# Side-chain preferences of a minibinder against a SnoaL-like domain

The surface covered by this minibinder consists mainly of β-strands, bordered by loops, on a SnoaL-like domain-containing protein from Gammaproteobacteria. The 66-residue binder lays two helices across it.

Target sequence: MAFTEQEKLTIEIIDKQLDAYNNRDIEAFAATYHDDVEIHAFPGGLQYQGKDELIKRYGAKFSSLVYLNATSLNRIVNGSYLIDKERACSASETPENIETDVVVIASYQVEDGLIKRVCFMRD

Starting binder: SAEEEAQFETLLEIAQVLRRSLDEAGGDDEKKRTARPMLRVAARMFDALGFGRNPENRRRFLAVFQ

The predicted pose of the binder on its target:
Amino acid sequence: MAFTEQEKLTIEIIDKQLDAYNNRDIEAFAATYHDDVEIHAFPGGLQYQGKDELIKRYGAKFSSLVYLNATSLNRIVNGSYLIDKERACSASETPENIETDVVVIASYQVEDGLIKRVCFMRD
Amino acid sequence: SAEEEAQFETLLEIAQVLRRSLDEAGGDDEKKRTARPMLRVAARMFDALGFGRNPENRRRFLAVFQ
């Protein structure tokens, strides 16, 4: 089934965000987010809000790593929502010594072409 | 609490998006294989976080699975 025009835009911004993440490019990463973005987790609820806090947290993360890769394993796209099963791997010392390797379900809601809300769920 | 209700509403919205995607899948087996496990994770979060203590929220959430 073909994606709608809205769904194509949803996919585009999430893929830009993942590409920036995988390049540890904080400027490109932040540019995909709404200024008032909300980051949620289940459990835990709202973790933080706002692009300034996002930049602080992800900037620190990107600076601490020599390798970072998030890959979409399975994805549901519906309108302004993209729900992704993602595998994320990272290393802080050498790229071949993976220290973190996790699978998470990430729900993204896009508003006005930018990521407005992210909800992380772990099984 | 207001915070707990906001968490529930967010989880319900995610579950509803997944259910809508299942209903729209038709013969798309890949979409079904993707959405069903995600919906089960949402259900586990609903139970684990105790959202069923509120009977109205329980009714609203279980309706997703009809």

All structures and outcomes here are in silico predictions, reflecting a model's assessment of the interface rather than any measurement. Each candidate is made from and compared with the current lead, the best design up to that point, beginning with the starting binder.

## 1. E5Q and T10L

With E5Q and T10L in helix 1, predicted affinity rises. Binder position 5 makes no lasting contact before or after. T10 rests on target F42, whereas L10 also reaches target H40, R117 and C119. The larger, nonpolar leucine probably covers this patch better, although the edits are not separated here. Both are carried forward.

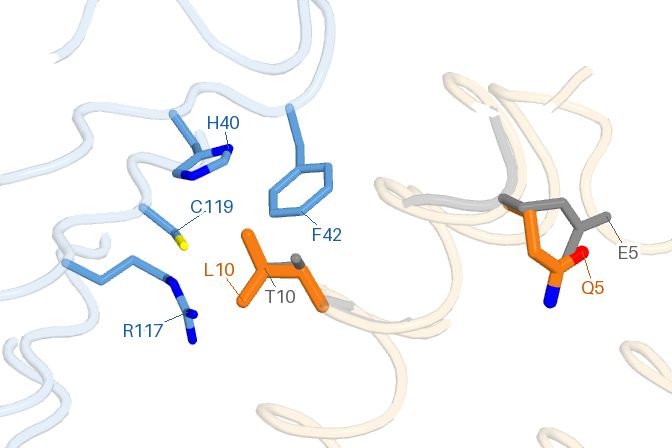
T10L and E5Q with target H40, F42, R117 and C119, showing old side chains in gray, new ones in orange and target residues in blue. In every panel, a dashed line is a polar contact in that particular model; only those that persist from model to model count as bonds in the text.

## 2. L18F and R44K

Combining L18F in helix 1 with R44K in helix 2 makes the modelled interaction much weaker. In the current lead, L18 lies against target I76 and I83, and R44 forms a salt bridge with target D123. The candidate cannot be placed reliably. Phenylalanine may crowd the isoleucines, but either edit could be responsible.

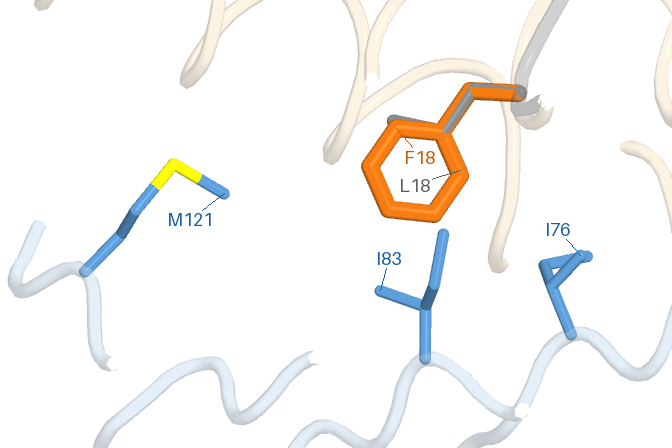
L18F overlaid on the earlier pose, with target I76, I83 and M121.

## 3. R20L

Predicted affinity falls sharply with R20L in helix 1. Arginine hydrogen-bonds to target N78, which leucine only grazes. Leucine has no polar group to offer that amide, a plausible reason for the loss.

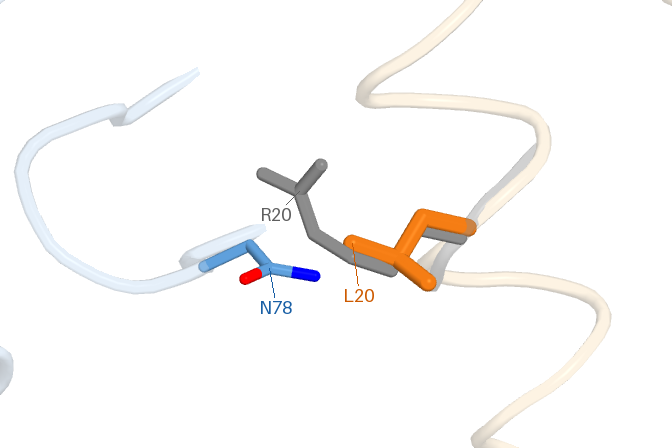
R20L beside target N78.

## 4. A35D

The helix 2 edit A35D lowers predicted affinity. Alanine sits against target I76, but with aspartate the binder adopts another pose, in which this residue merely brushes target F42 and P43. A carboxylate is probably hard to accommodate against isoleucine.

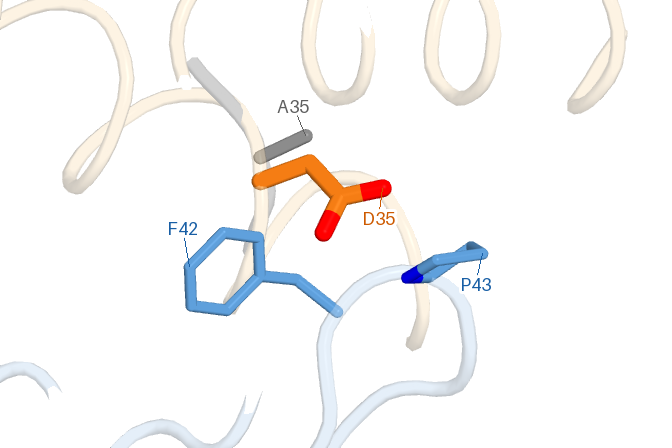
A35D with target F42 and P43, the old binder overlaid on the new pose.

## 5. I14E

After I14E in helix 1, the modelled interaction is far weaker. Isoleucine contacts target S107 and C119, while the glutamate candidate has no dependable pose. Burying a charge against these strands would likely cost hydration with little in return.

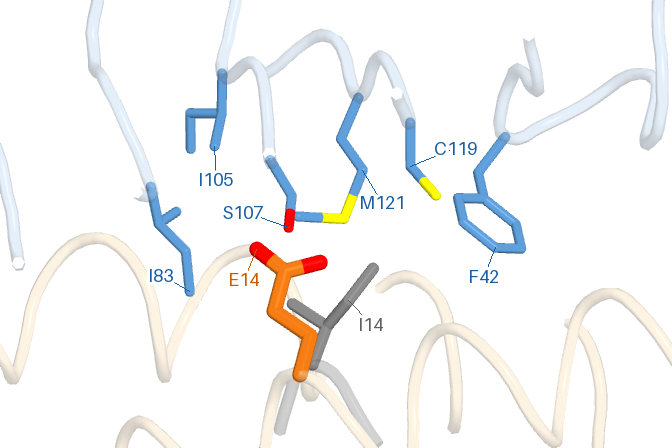
I14E overlaid on the earlier pose, with target residues including S107, C119 and M121.

## 6. Q7N and V17S

Q7N and V17S, both in helix 1, give much lower predicted affinity. Beforehand, Q7 meets target G45, and V17 lies on target Y81 and I83; afterwards the binder's placement is uncertain. Asparagine shortens the reach and serine removes nonpolar surface, so both could contribute.

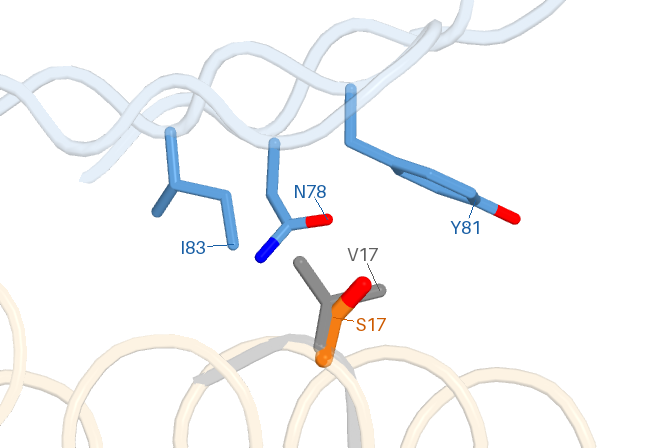
V17S overlaid on the earlier pose, with target N78, Y81 and I83.

## 7. R20Y

With R20Y, predicted affinity falls steeply. No reliable pose emerges to show what replaces the hydrogen bond to target N78. Tyrosine can form hydrogen bonds, so this result and R20L together suggest that arginine's flexible reach or its charge matters.

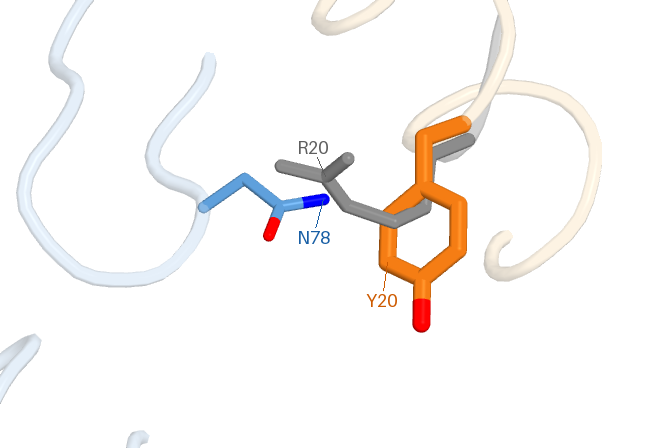
R20Y beside target N78.

## 8. T34Y

T34Y in helix 2 greatly weakens the modelled interaction. Threonine fits against target N74, R75 and I76, and the tyrosine candidate cannot be positioned with confidence. Its ring may be too large where the helix approaches this strand.

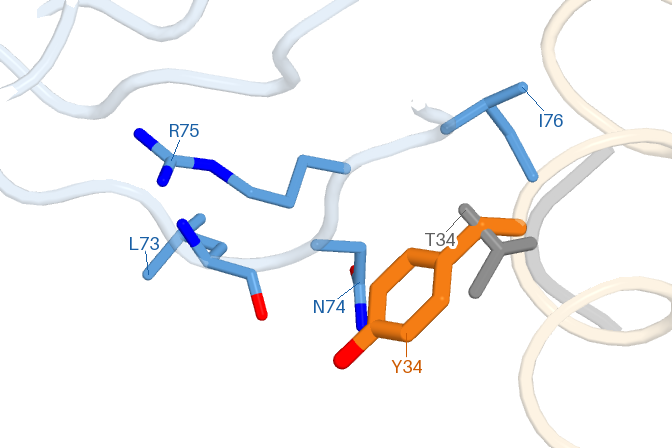
T34Y overlaid on the earlier pose, with target L73, N74, R75 and I76.

## 9. I14R

Predicted affinity is far lower with I14R. The packing against target S107 and C119 again gives way to an uncertain pose. Since both charges fare poorly here, the site probably favors a hydrophobic side chain.

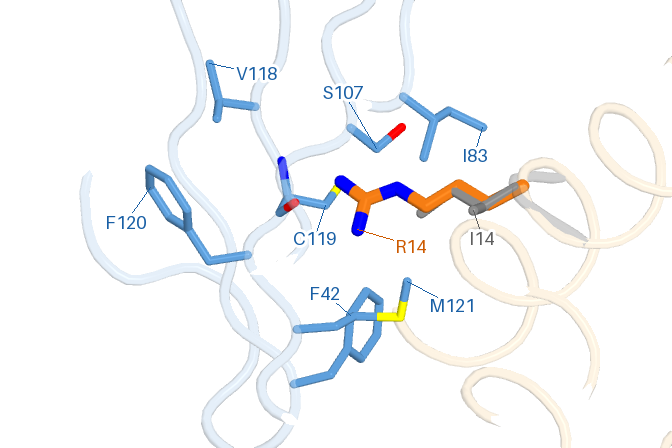
I14R overlaid on the earlier pose, with target residues including F42, S107 and C119.

## 10. M45I

M45I in helix 2 makes the modelled interaction stronger. Isoleucine touches target F42 and M121, just as methionine does, while binder I14 gains contact with target M121. The shorter, branched side chain may let both helices settle more snugly around that residue. This candidate becomes the current lead.

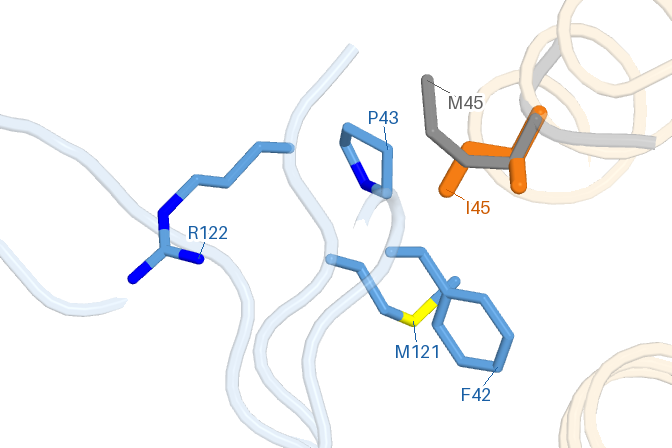
M45I with target F42, P43, M121 and R122.

## 11. S21D

The helix 1 edit S21D brings a large fall in predicted affinity. Serine hydrogen-bonds to target N78, whereas aspartate ends up against target F42 and P43 in a different pose. Its extra size or charge may prevent it from taking over serine's role.

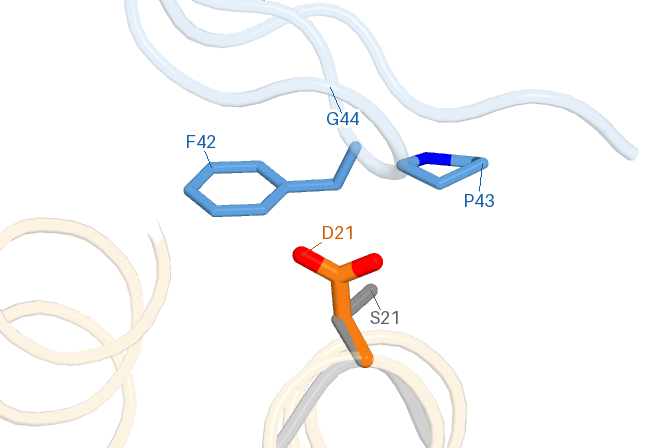
S21D with target F42, P43 and G44, the old binder overlaid on the new pose.

## 12. S21A

With S21A, the modelled interaction gets much weaker. The hydrogen bond to target N78 disappears, and alanine lies against target F42 instead. Alanine adds neither bulk nor charge, so loss of the serine hydroxyl is the simplest explanation covering both edits at this position.

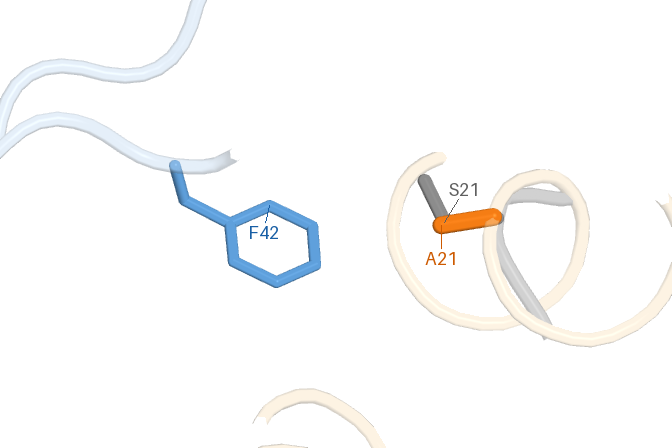
S21A with target F42, the old binder overlaid on the new pose.

## 13. V41I

V41I in helix 2 leaves predicted affinity essentially unchanged. Valine contacts target I105 and D123, and isoleucine retains only I105. There appears to be room for the extra carbon but no benefit from it, and the current lead keeps valine.

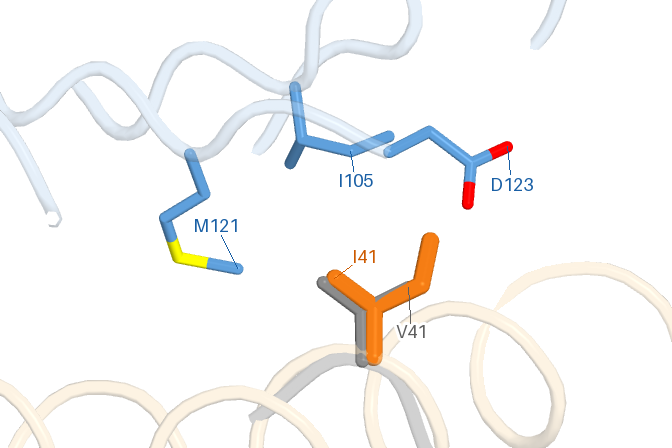
V41I with target I105, M121 and D123.

## 14. M38F, A43R and R44K

Together, M38F, A43R and R44K in helix 2 sharply lower predicted affinity. M38 lies across target I83, D84 and K85, but in the altered pose F38 meets target H40, F42, R117 and C119. K44 lacks arginine's salt bridge to target D123, and binder position 43 has no stable contact either way. A rigid ring may fit poorly in methionine's place, though its effect is not isolated.

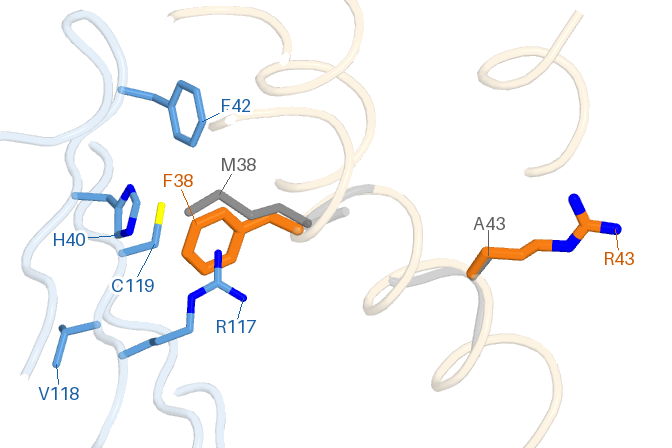
M38F and A43R with target H40, F42, R117 and C119, the old binder overlaid on the new pose.

## 15. E4Q, E24N and P37S

With E4Q and E24N in helix 1 and P37S in helix 2, predicted affinity is higher. E24 hydrogen-bonds to target N78, whereas N24 only skims target M1. Binder positions 4 and 37 have no consistent contacts in either design. Elsewhere, binder V17 gains target N78 and binder M38 gains target I76, while binder T34 loses target R75. Removing a proline may relax helix 2, but the contacts do not single out a cause. All three edits enter the current lead.

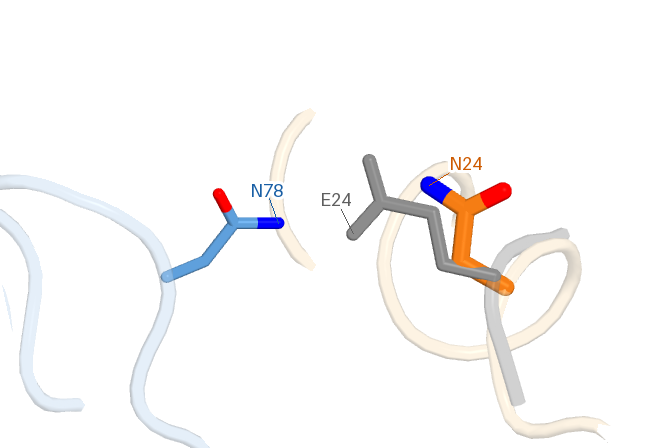
E24N beside target N78.

## 16. L18R, V41L and R44Y

L18R, V41L and R44Y yield a far weaker modelled interaction. In the current lead, L18 covers target I76 and I83, V41 meets target I105 and D123, and R44 now only grazes D123. The candidate has no trustworthy pose. Placing a charge against the isoleucines is a plausible cause, but the other edits may contribute.

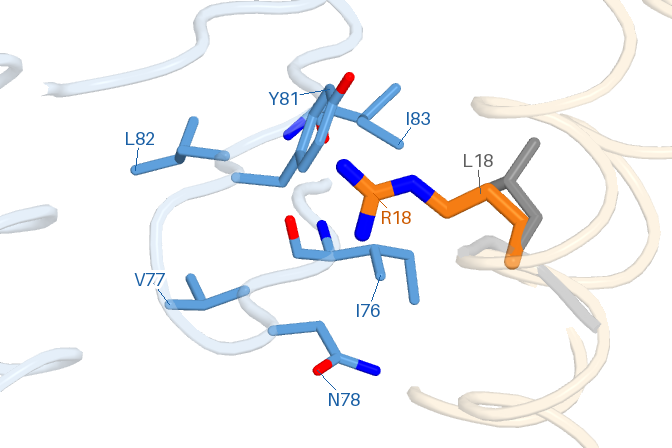
L18R overlaid on the earlier pose, with target residues including I76, Y81 and I83.

## 17. A6E, L10T and I45A

Predicted affinity falls greatly with A6E, L10T and I45A. In helix 1, A6 has no regular partner, but E6 comes near the like charge of target E38. T10 keeps target F42 while giving up leucine's contacts with target H40, R117 and C119. A45 scarcely reaches target F42 and loses target M121. Binder I14 also loses M121, and binder A35 loses target I76. Reduced packing and repulsion probably combine, in unknown proportions.

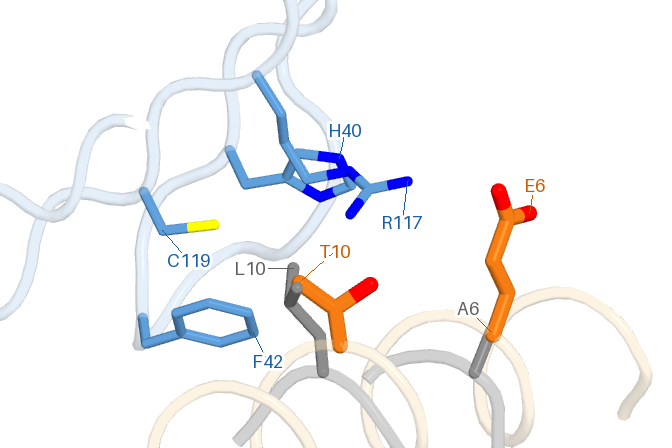
L10T and A6E with target H40, F42, R117 and C119.

## The best design and the target's preferences

Candidate 15 is the best overall, carrying E4Q, E5Q, T10L, E24N, P37S and M45I. Its predicted affinity is much higher than that of the starting binder, and its interface is modelled with confidence.

Final sequence: SAEQQAQFELLLEIAQVLRRSLDNAGGDDEKKRTARSMLRVAARIFDALGFGRNPENRRRFLAVFQ

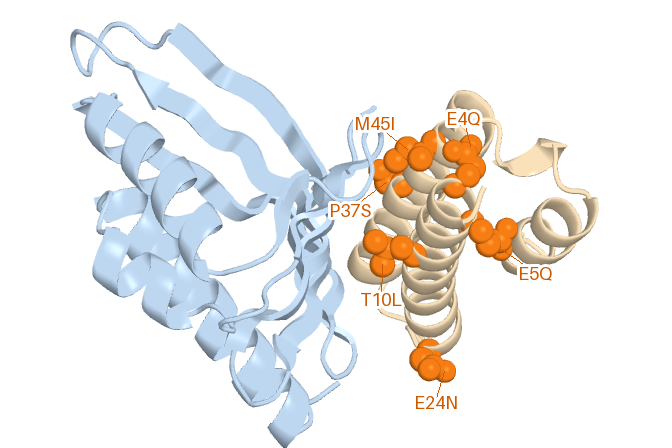
The final complex, with the target in pale blue, the binder in pale orange and side chains that differ from the start as orange spheres.

The predictions favor a binder face built largely from nonpolar, nonaromatic side chains. On helix 1, L10 covers the patch around target F42, I14 meets target S107, C119 and M121, and V17 and L18 share target I83. On helix 2, M38 spans the region around target I83 and I105, position 41 accepts valine or isoleucine, and isoleucine is preferred to methionine at 45, against target F42 and M121. The evidence for binder positions 10, 17, 18 and 38 is less direct because it comes from combined edits.

Near target I76, the predictions favor the binder's small T34 and A35. Beside target N78, they favor its polar R20 and S21, although only S21 retains a steady hydrogen bond in the final model. By these predictions, a binder should avoid charge at position 14, aspartate at 35, a bulky ring at 34, leucine or tyrosine at 20, and loss of the serine hydroxyl at 21.